The surface that this minibinder covered was a stretch of β-sheet on a SnoaL-like protein from Microbacterium agarici. It offered aromatic and aliphatic side chains to pack against, with serines and charged groups scattered among them.

The target sequence, possibly one domain of the protein, was: MEINLPSDCGNAPRTIIVGEFVAKWAQGESDAVAEWLADEARWSIVGEGTHLGPRGSREAIPRITAERLDVLSIVAHGRFASCDGYLEAGTTRIAFSHVFRFAGASKSAKVAELRTYLVQTS

The 92-residue binder started as: NPNEMNVEIYKEGDYAVAKDLDTGEILARAIADNEEWLLLMVQQHVQLSLFIAEDAGKKKGKVYLSKEIGKRIANIVKKEYAEEEDKVEIIQ

The predicted pose of the binder on its target:
């Protein structure tokens, strides 16, 4: 998989964590994604449902086997972050947006809530 | 007003952006290059703003939608949050 992260998002620990999370998510690495989810995490995929706990990663990985991930923006604000981008496989392009609420301010804090939009754009 | 959080959601080129009007900080940014995706990203940015306001202990979030967002989207979002008027006000 080709992985492109935004060059202007900075080096804050939260930004790096989001970049790693999204890359593992895009690769379908559900166990790696689960390591960041709090025990009581809520992962809402709008239009599909809400998944609870670390096992929710198994339901939330992309349905396509992406060849390319482009992350356009990563923004962090306290215990919150957001990112957006595209997944590509062949002629298929899926736009995504993730909004994160972390359980605390520390760099080791896990994701308590995650809200995701996925829309095929080609 | 220290009991309120004030957020503007606006377009910057093909992007939808949420900005905290009290601090000048960008809260979220996402590509939204058609009206359908713009609606989705405005909805996402409103929800994020509510999360941040609640975490900061604010009584109410005021979310200002720029004119470029368009009246159709603004009306959809206003209706979506109408039953939460004590926590959030959507203004265009």
């Amino acid at each position: 998989m080709e992985i492109n992260l935004p060059s202007d998002c900075g080096n804050a620990p939260r930004t790096i964590i989001v970049g790693e999370f999204v890359a593992k998510w895009a690769q379908g690495e559900s166990d790696a994604v689960a390591e960041w989810l709090a025990d009581e995490a809520r992962w809402s995929i709008v239009g599909e449902g809400t998944h609870l706990g670390p096992r929710g990663s198994r339901e939330a990985i992309p349905r396509i086997t992406a060849e390319r991930l482009d992350v356009l923006s990563i923004v962090a604000h306290g215990r919150f972050a957001s990112c957006d981008g595209y997944l590509e496989a062949g002629t298929t392009r899926i736009a995504f947006s993730h909004v994160f609420r972390f359980a605390g301010a520390s760099k080791s804090a896990k994701v308590a809530e995650l809200r995701t939009y996925l829309v095929q754009t080609s | 007003n220290p009991n309120e959080m004030n957020v503007e959601i606006y377009k910057e080129g093909d992007y939808a952006v949420a900005k905290d009007l009290d601090t000048g900080e960008i809260l979220a940014r996402a590509i939204a290059d058609n009206e359908e995706w713009l609606l989705l990203m405005v909805q996402q940015h409103v929800q994020l703003s509510l999360f941040i306001a609640e975490d900061a202990g604010k009584k109410k979030g005021k979310v200002y939608l720029s004119k470029e967002i368009g009246k159709r989207i603004a009306n959809i979002v206003k209706k979506e949050y109408a039953e939460e008027e004590d926590k959030v006000e959507i203004i265009q």

Nothing here was measured in a laboratory; every structure and every outcome was computed.

At the start, the binder's first helix lay across the sheet, meeting target residues such as Phe80, Val99 and Tyr117, while its third strand met the target's Ser73, His77 and Asp84. Each variant was made from the best design so far, called the reference, and compared with it.

## Variant 1: E25D

The first edit shortened Glu25, a binder loop residue that hydrogen-bonded to the target's His77 and rested against it. Predicted binding was essentially unchanged, and the starting design remained the reference. Asp25 still touched His77 but lost the hydrogen bond, which suggested that this bond mattered little here.

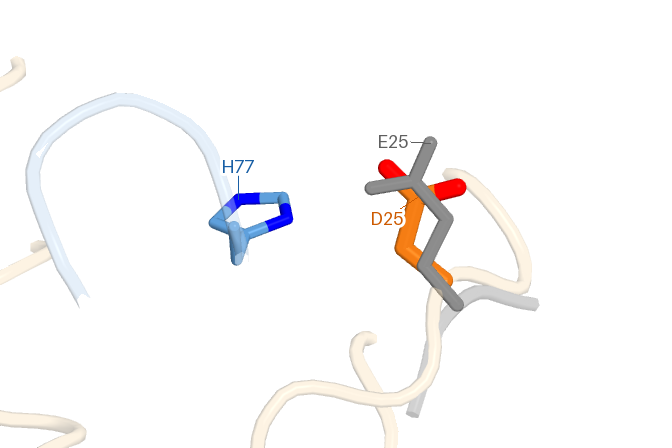
E25D beside the target's His77, with the old side chain in gray, the new one in orange and target residues in blue. Dashes in these pictures mark polar contacts in a single prediction; the description keeps to bonds found in a majority of the models.

## Variant 2: Y15W/L40F/I52V

Tyr15, on the binder's second strand, grazed the target's Ser73. In the first helix, Leu40 lay against target Tyr117, and Ile52 against target His77 and Phe80. With all three replaced, the binder was predicted to bind far more weakly. No reliable bound arrangement emerged, so added bulk at 15 and 40 could not be separated from lost bulk at 52.

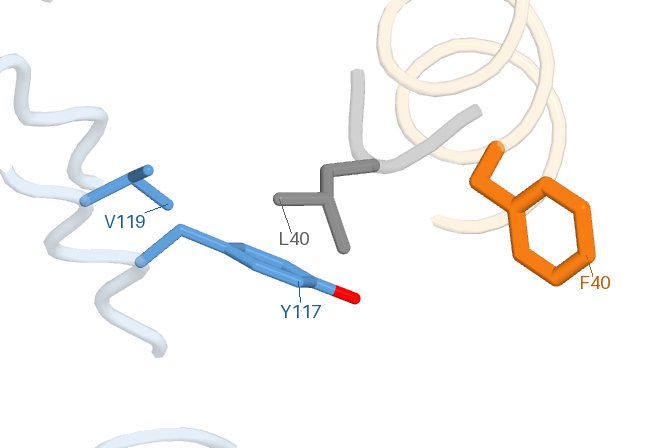
L40F near target Tyr117 and Val119, with the variant laid onto the reference pose.

## Variant 3: D55E

Asp55, in the binder's first helix, formed a salt bridge with the target's Arg79 and also touched its Phe80. Lengthening it by one methylene gave much weaker predicted binding. The complex could not be modelled with confidence, and since the charge was preserved, the old contacts offered no clear explanation.

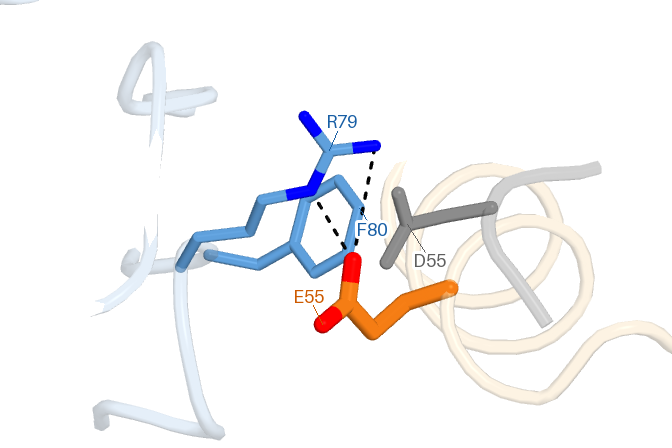
D55E with target Arg79 and Phe80.

## Variant 4: A30P/I31V/D55E

The same edit beside target Arg79 now came with two in the binder's third strand. There Ala30 touched target Asp84, while Ile31 made a backbone hydrogen bond to that aspartate and leaned on target Leu72 and Tyr86. This variant was also predicted to bind far more weakly, and its placement was uncertain. Proline can disrupt a strand, but D55E alone had already caused a large loss.

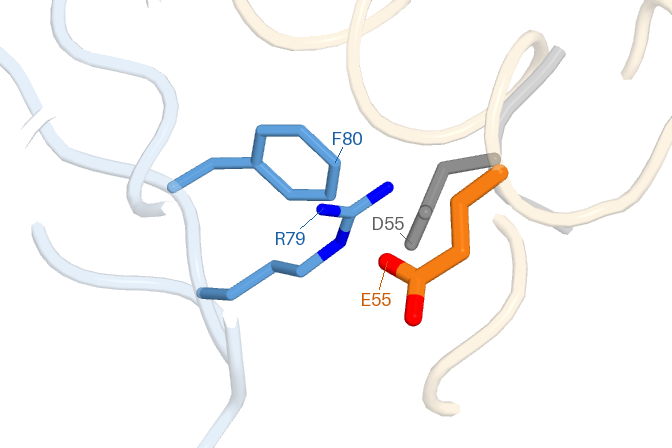
The D55E edit of this variant, beside target Arg79 and Phe80.

## Variant 5: F51Y

This edit added a hydroxyl to the binder's Phe51, a helix residue nestled against target Phe80 and Glu113. The variant was predicted to bind more weakly. It had no trustworthy pose to inspect, though one possible reason was the cost of partly burying a hydroxyl without a good partner.

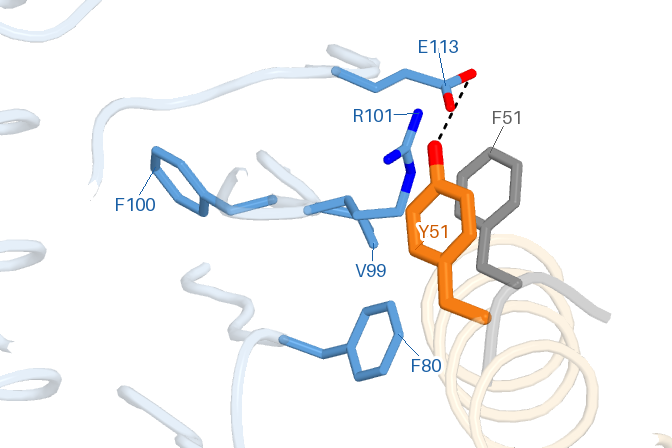
F51Y among target Phe80, Val99, Phe100, Arg101 and Glu113.

## Variant 6: Q47E

Gln47, one helical turn earlier in the binder, rested against the target's Arg115. Making it a glutamate weakened predicted binding sharply. An acid beside an arginine might have formed a salt bridge, but no dependable complex appeared, and the loss went unexplained. The starting design was still the reference.

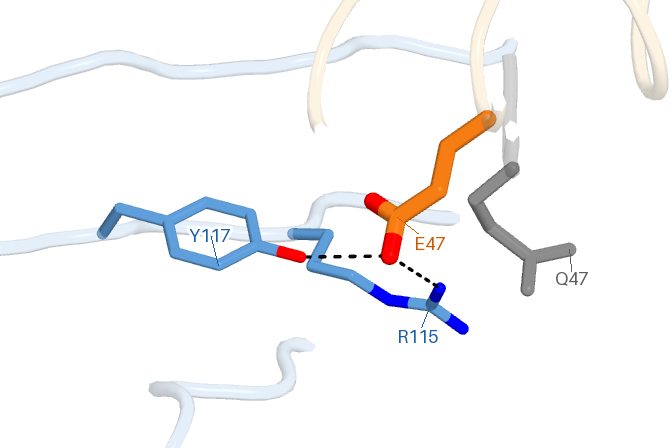
Q47E near target Arg115 and Tyr117.

## Variant 7: D33E/F51W/D55E/N75K

The binder's loop residue Asp33 only brushed target Tyr86. Its Phe51 met target Phe80 and Glu113, its Asp55 paired with target Arg79, and its Asn75, in the second helix, had no steady partner. Together, the four edits were predicted to make binding tighter, and this variant became the reference.

Glu33 now hydrogen-bonded to target Tyr86 and formed a salt bridge with target Arg93. Trp51 kept the old contacts and spread onto the target's Val99, Arg101 and Arg115. Glu55 preserved its salt bridge, Lys75 stayed off the target, and binder Gln44 gained a hydrogen bond to the backbone of target Ser97. The longer acid at 33 and the broader ring at 51 plausibly helped, although neither was isolated. D55E, so costly alone, was tolerated in this company.

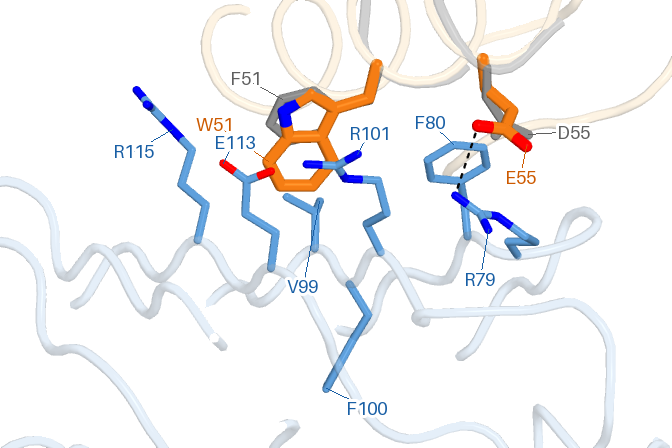
F51W and D55E with target residues including Arg79, Phe80, Val99, Arg101 and Arg115.

## Variant 8: E4Y

Glu4, on the binder's first strand, made no lasting contact with the target. With tyrosine there, the design was predicted to bind more weakly. Tyr4 found no partner either, but packing changed elsewhere: binder Glu25, Ala30 and Ile31 eased away from target His77, Asp84 and Tyr86, respectively, while binder Gln44 settled against target Ser97. The effect was presumably indirect.

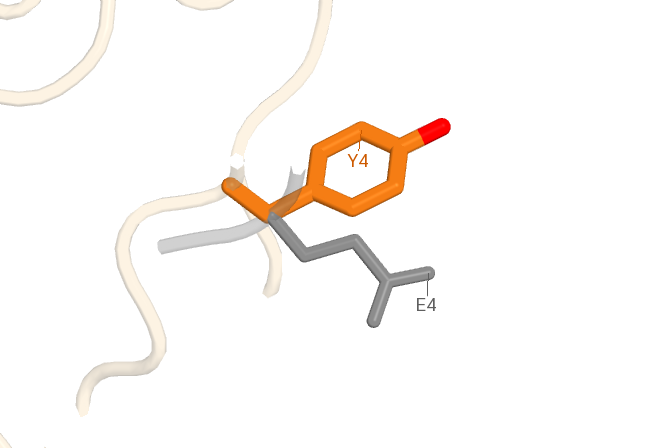
E4Y, with no target residue close enough to draw.

## Variant 9: E85K

Next came a charge reversal at Glu85, a binder loop residue with no steady hold on the target. The result was predicted to bind far more tightly and became the reference. Lys85 also stayed off the target, and binder Glu25 lost its packing against target His77, so contacts did not explain the gain. A change in overall electrostatics was one possibility.

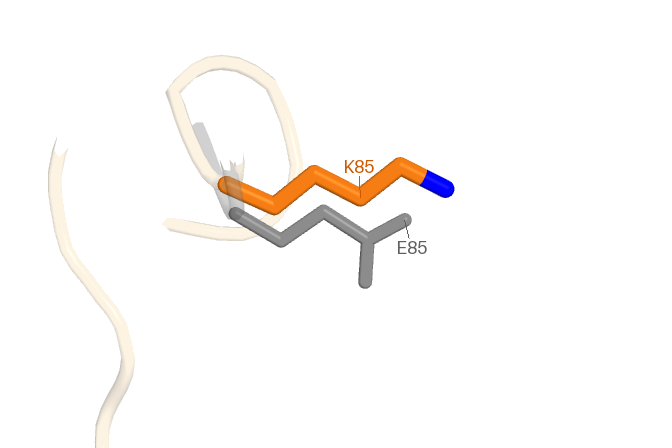
E85K, with no target residue near enough to be shown.

## Variant 10: A30V/Q47F/L48I

Three interface residues of the binder changed: Ala30, against target Asp84; Gln47, against target Arg115; and Leu48, against target Phe80 and Val99. Predicted binding was much weaker, with no convincing docked structure. A β-branched isoleucine suits a helix less well than leucine, and phenylalanine lacks glutamine's polar groups, but no single edit could be blamed.

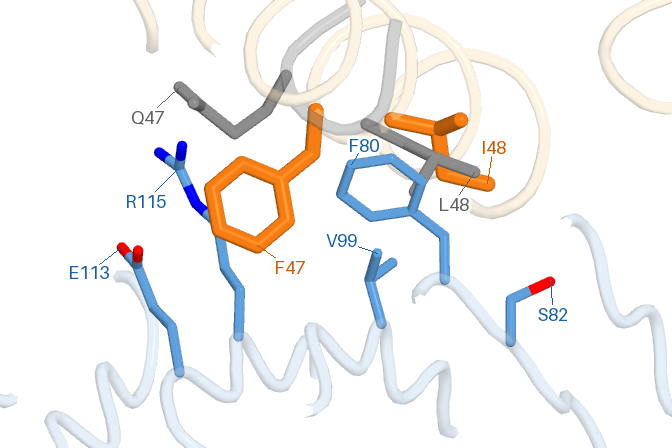
L48I and Q47F with target Phe80, Ser82, Val99, Glu113 and Arg115.

## Variant 11: W37V/L40F/Q47D/L48F

All four edits fell in the binder's first helix. Trp37 covered the target's Tyr86, Ala95, Val119 and Thr121, while Leu40 met target Tyr117, Gln47 met target Arg115, and Leu48 met target Phe80 and Val99. The combination was predicted to bind far more weakly.

Of the tryptophan's partners, Val37 kept only Val119, and binder Met41 lost target Tyr117. Phe40 added target Val119, Phe48 added target Ala81, and Asp47 touched Arg115 without a salt bridge. Lost coverage at 37 may have contributed, and the extra aromatic contacts did not rescue the set.

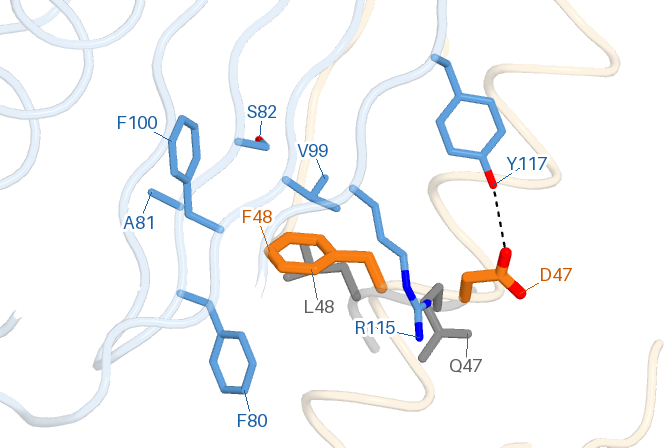
L48F and Q47D with target residues including Phe80, Ala81, Val99 and Arg115.

## Variant 12: Y15F/E25D/L27F

The binder's Tyr15 skimmed target Leu72 and Ser73, while its Glu25 hydrogen-bonded to target His77 and its Leu27 lay against that histidine. Editing all three led to much weaker predicted binding.

The binder shifted, leaving Phe15 and Asp25 without steady partners. Phe27 met target Val75 and made a backbone hydrogen bond to target Ser73. New contacts appeared elsewhere, but binder Arg29, Ala30 and Ile31 lost links to target Ser73, Asp84 and Leu72. Together, the edits seemed to unsettle the third strand's fit.

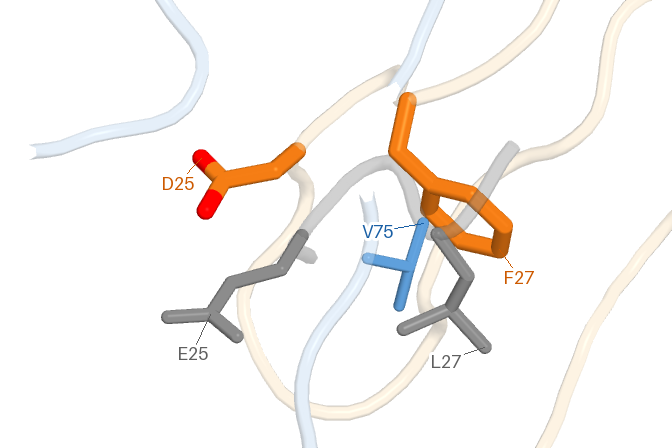
L27F and E25D with target Val75, the old binder laid onto the new pose.

## Variant 13: R29K/W37Y/L48P

Arg29, on the binder's third strand, hydrogen-bonded to target Ser73. In the helix, Trp37 covered the patch around target Ala95, and Leu48 sat on target Phe80 and Val99. This variant was predicted to bind far more weakly.

In a shifted pose, Lys29 had no steady contact, Tyr37 kept only target Tyr86, and Pro48 only target Val99. The binder also lost contacts with target His77. Proline removes a backbone hydrogen bond and may have distorted the helix, though it was not tried alone.

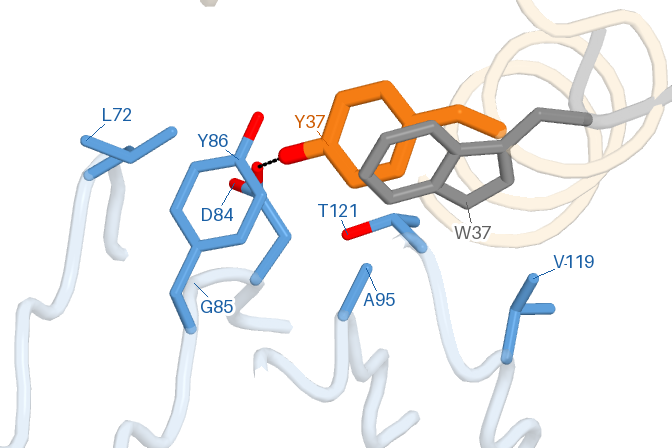
W37Y amid target residues including Tyr86, Ala95, Val119 and Thr121.

## Variant 14: E4Y

Tyrosine was tried again at the binder's Glu4, still without a target partner, in a reference that now carried Lys85. This time predicted binding was far weaker. Tyr4 made no steady contact, and the interface gave no clue to the loss.

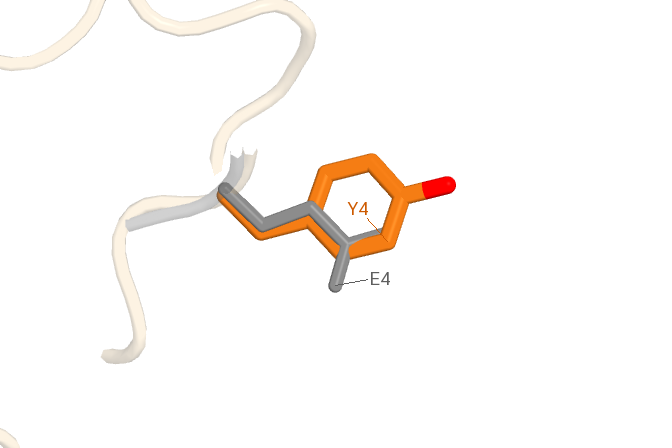
E4Y, with no target residue within drawing range.

## Variant 15: M41I

The binder's Met41 reached from the first helix to the target's Ser97 and Tyr117. The isoleucine variant was predicted to bind more weakly, leaving variant 9 as the reference.

Ile41 touched target Asp84 instead, and the binder moved. Its Trp37 gained target Leu72 and its Leu40 gained target Ala95 and Phe96, while its third strand lost contacts with target Leu72, Ser73 and Asp84. The shorter, branched side chain may have favored a placement that its existing neighbors suited less well.

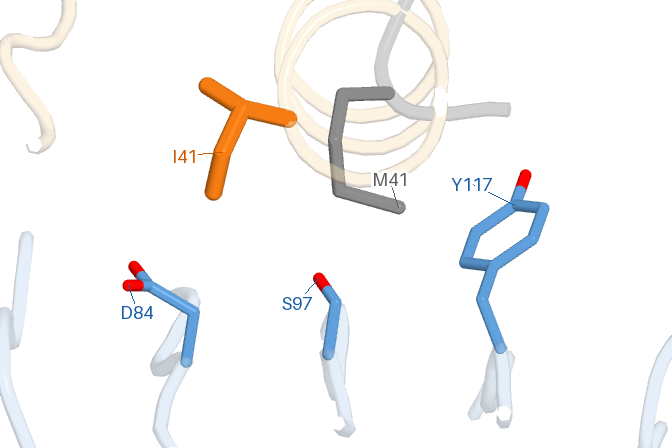
M41I with target Asp84, Ser97 and Tyr117.

## Variant 16: E4Y/W37K/M41I

Here the binder's Glu4, off the interface, and Met41, on target Ser97 and Tyr117, changed along with its Trp37, which covered target Tyr86, Ala95, Val119 and Thr121. The variant was predicted to bind more tightly and became the reference.

The pose shifted. Lys37 lay against target Tyr86 and formed a salt bridge with target Asp84, which Ile41 also touched; Tyr4 remained unengaged. Binder Ile31 moved its backbone hydrogen bond from target Asp84 to Ser73, binder Ala28 met target Val75, and binder Asn34 hydrogen-bonded to target Tyr86. Binder Arg29 lost its hydrogen bond to Ser73.

E4Y and M41I had each weakened predicted binding in this same background, so lysine plausibly supported the new placement by pairing with the aspartate. W37K was never tried alone, however, and the gain belonged to the combination.

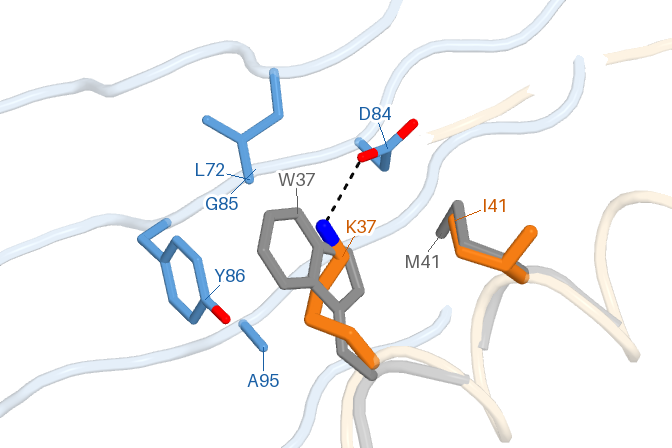
W37K and M41I near target Leu72, Asp84, Tyr86 and Ala95, the old binder laid onto the new pose.

## Variant 17: Y15F/A30V/Y81K

These binder residues made only glancing contacts: Tyr15 with target Asp8, Ala30 with target Ser73 and Asp84, and Tyr81, in the second helix, with target Arg115 and Tyr117. Replacing them gave far weaker predicted binding and no credible pose. Crowding at 30 or a positive charge near Arg115 might have contributed, but both remained guesses.

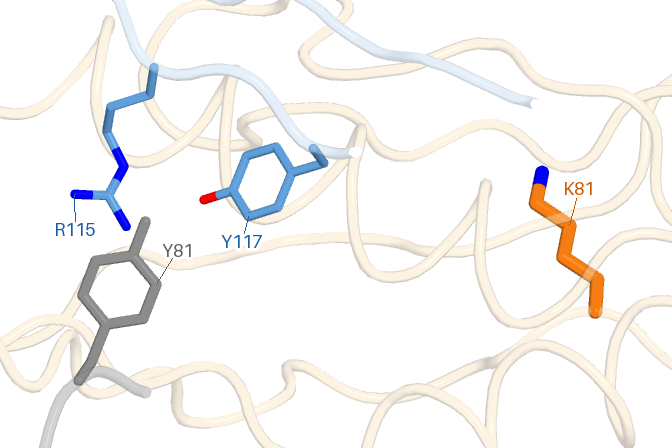
Y81K near target Arg115 and Tyr117, with the variant laid onto the reference pose.

## Variant 18: E80D

Glu80, in the binder's second helix, formed a salt bridge with target Arg115, and both touched and hydrogen-bonded to target Tyr117. With aspartate, the binder was predicted to bind more weakly. Asp80 kept the salt bridge but lost Tyr117, probably for lack of reach. Binder Leu27 and Leu48 also lost contact with target His77 and Ala81, respectively.

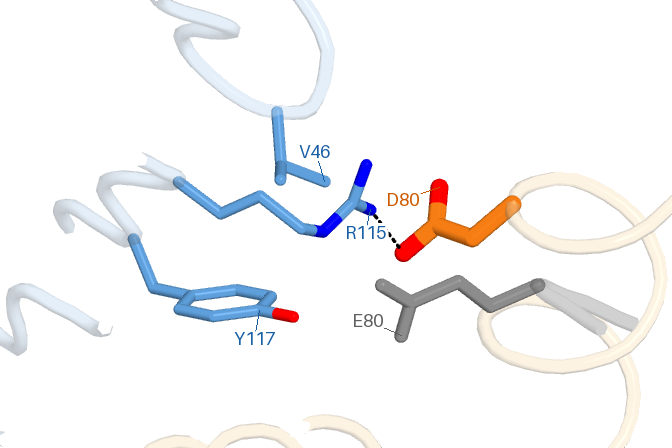
E80D with target Val46, Arg115 and Tyr117.

## What the predictions favored

The best design was variant 16, predicted to bind far more tightly than the start, with a confidently modelled interface. It carried E4Y/D33E/W37K/M41I/F51W/D55E/N75K/E85K.

Its sequence was: NPNYMNVEIYKEGDYAVAKDLDTGEILARAIAENEEKLLLIVQQHVQLSLWIAEEAGKKKGKVYLSKEIGKRIAKIVKKEYAEEKDKVEIIQ

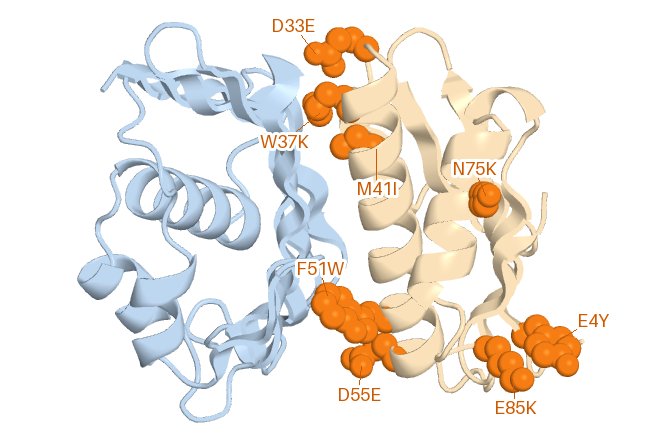
The final complex, with the target in pale blue, the binder in pale orange and side chains that differ from the start as orange spheres.

The predictions favored a binder helix with a hydrophobic face on the sheet: Leu40 over target Ala95, Phe96, Tyr117 and Val119, Leu48 on target Ala81 and Val99, Ile52 on target His77 and Phe80, and a broad tryptophan at 51 spanning target Phe80, Val99 and Arg101. Between them, neutral glutamines supplied hydrogen bonds, Gln44 to target Ser82 and Ser97, and Gln47 to target Arg115. Alongside, the binder's third strand offered aliphatic side chains at 27, 28 and 31, and a backbone hydrogen bond to target Ser73.

Around that core, the favored design used long charged side chains: Lys37, accompanied by Ile41, for target Asp84; Glu33 for target Tyr86; Glu55 for target Arg79; and Glu80 for target Arg115 and Tyr117. Away from the interface, lysine was preferred to glutamate at binder position 85.

The predictions argued against an acid at binder position 47, tyrosine at 51 and a shorter acid at 80. Proline at 30 or 48, valine at 30 and phenylalanine at 40 were suspect too, though they appeared only alongside other edits. Finally, D55E, M41I and E4Y each weakened predicted binding alone, so they were supported only in the combinations that carried them forward.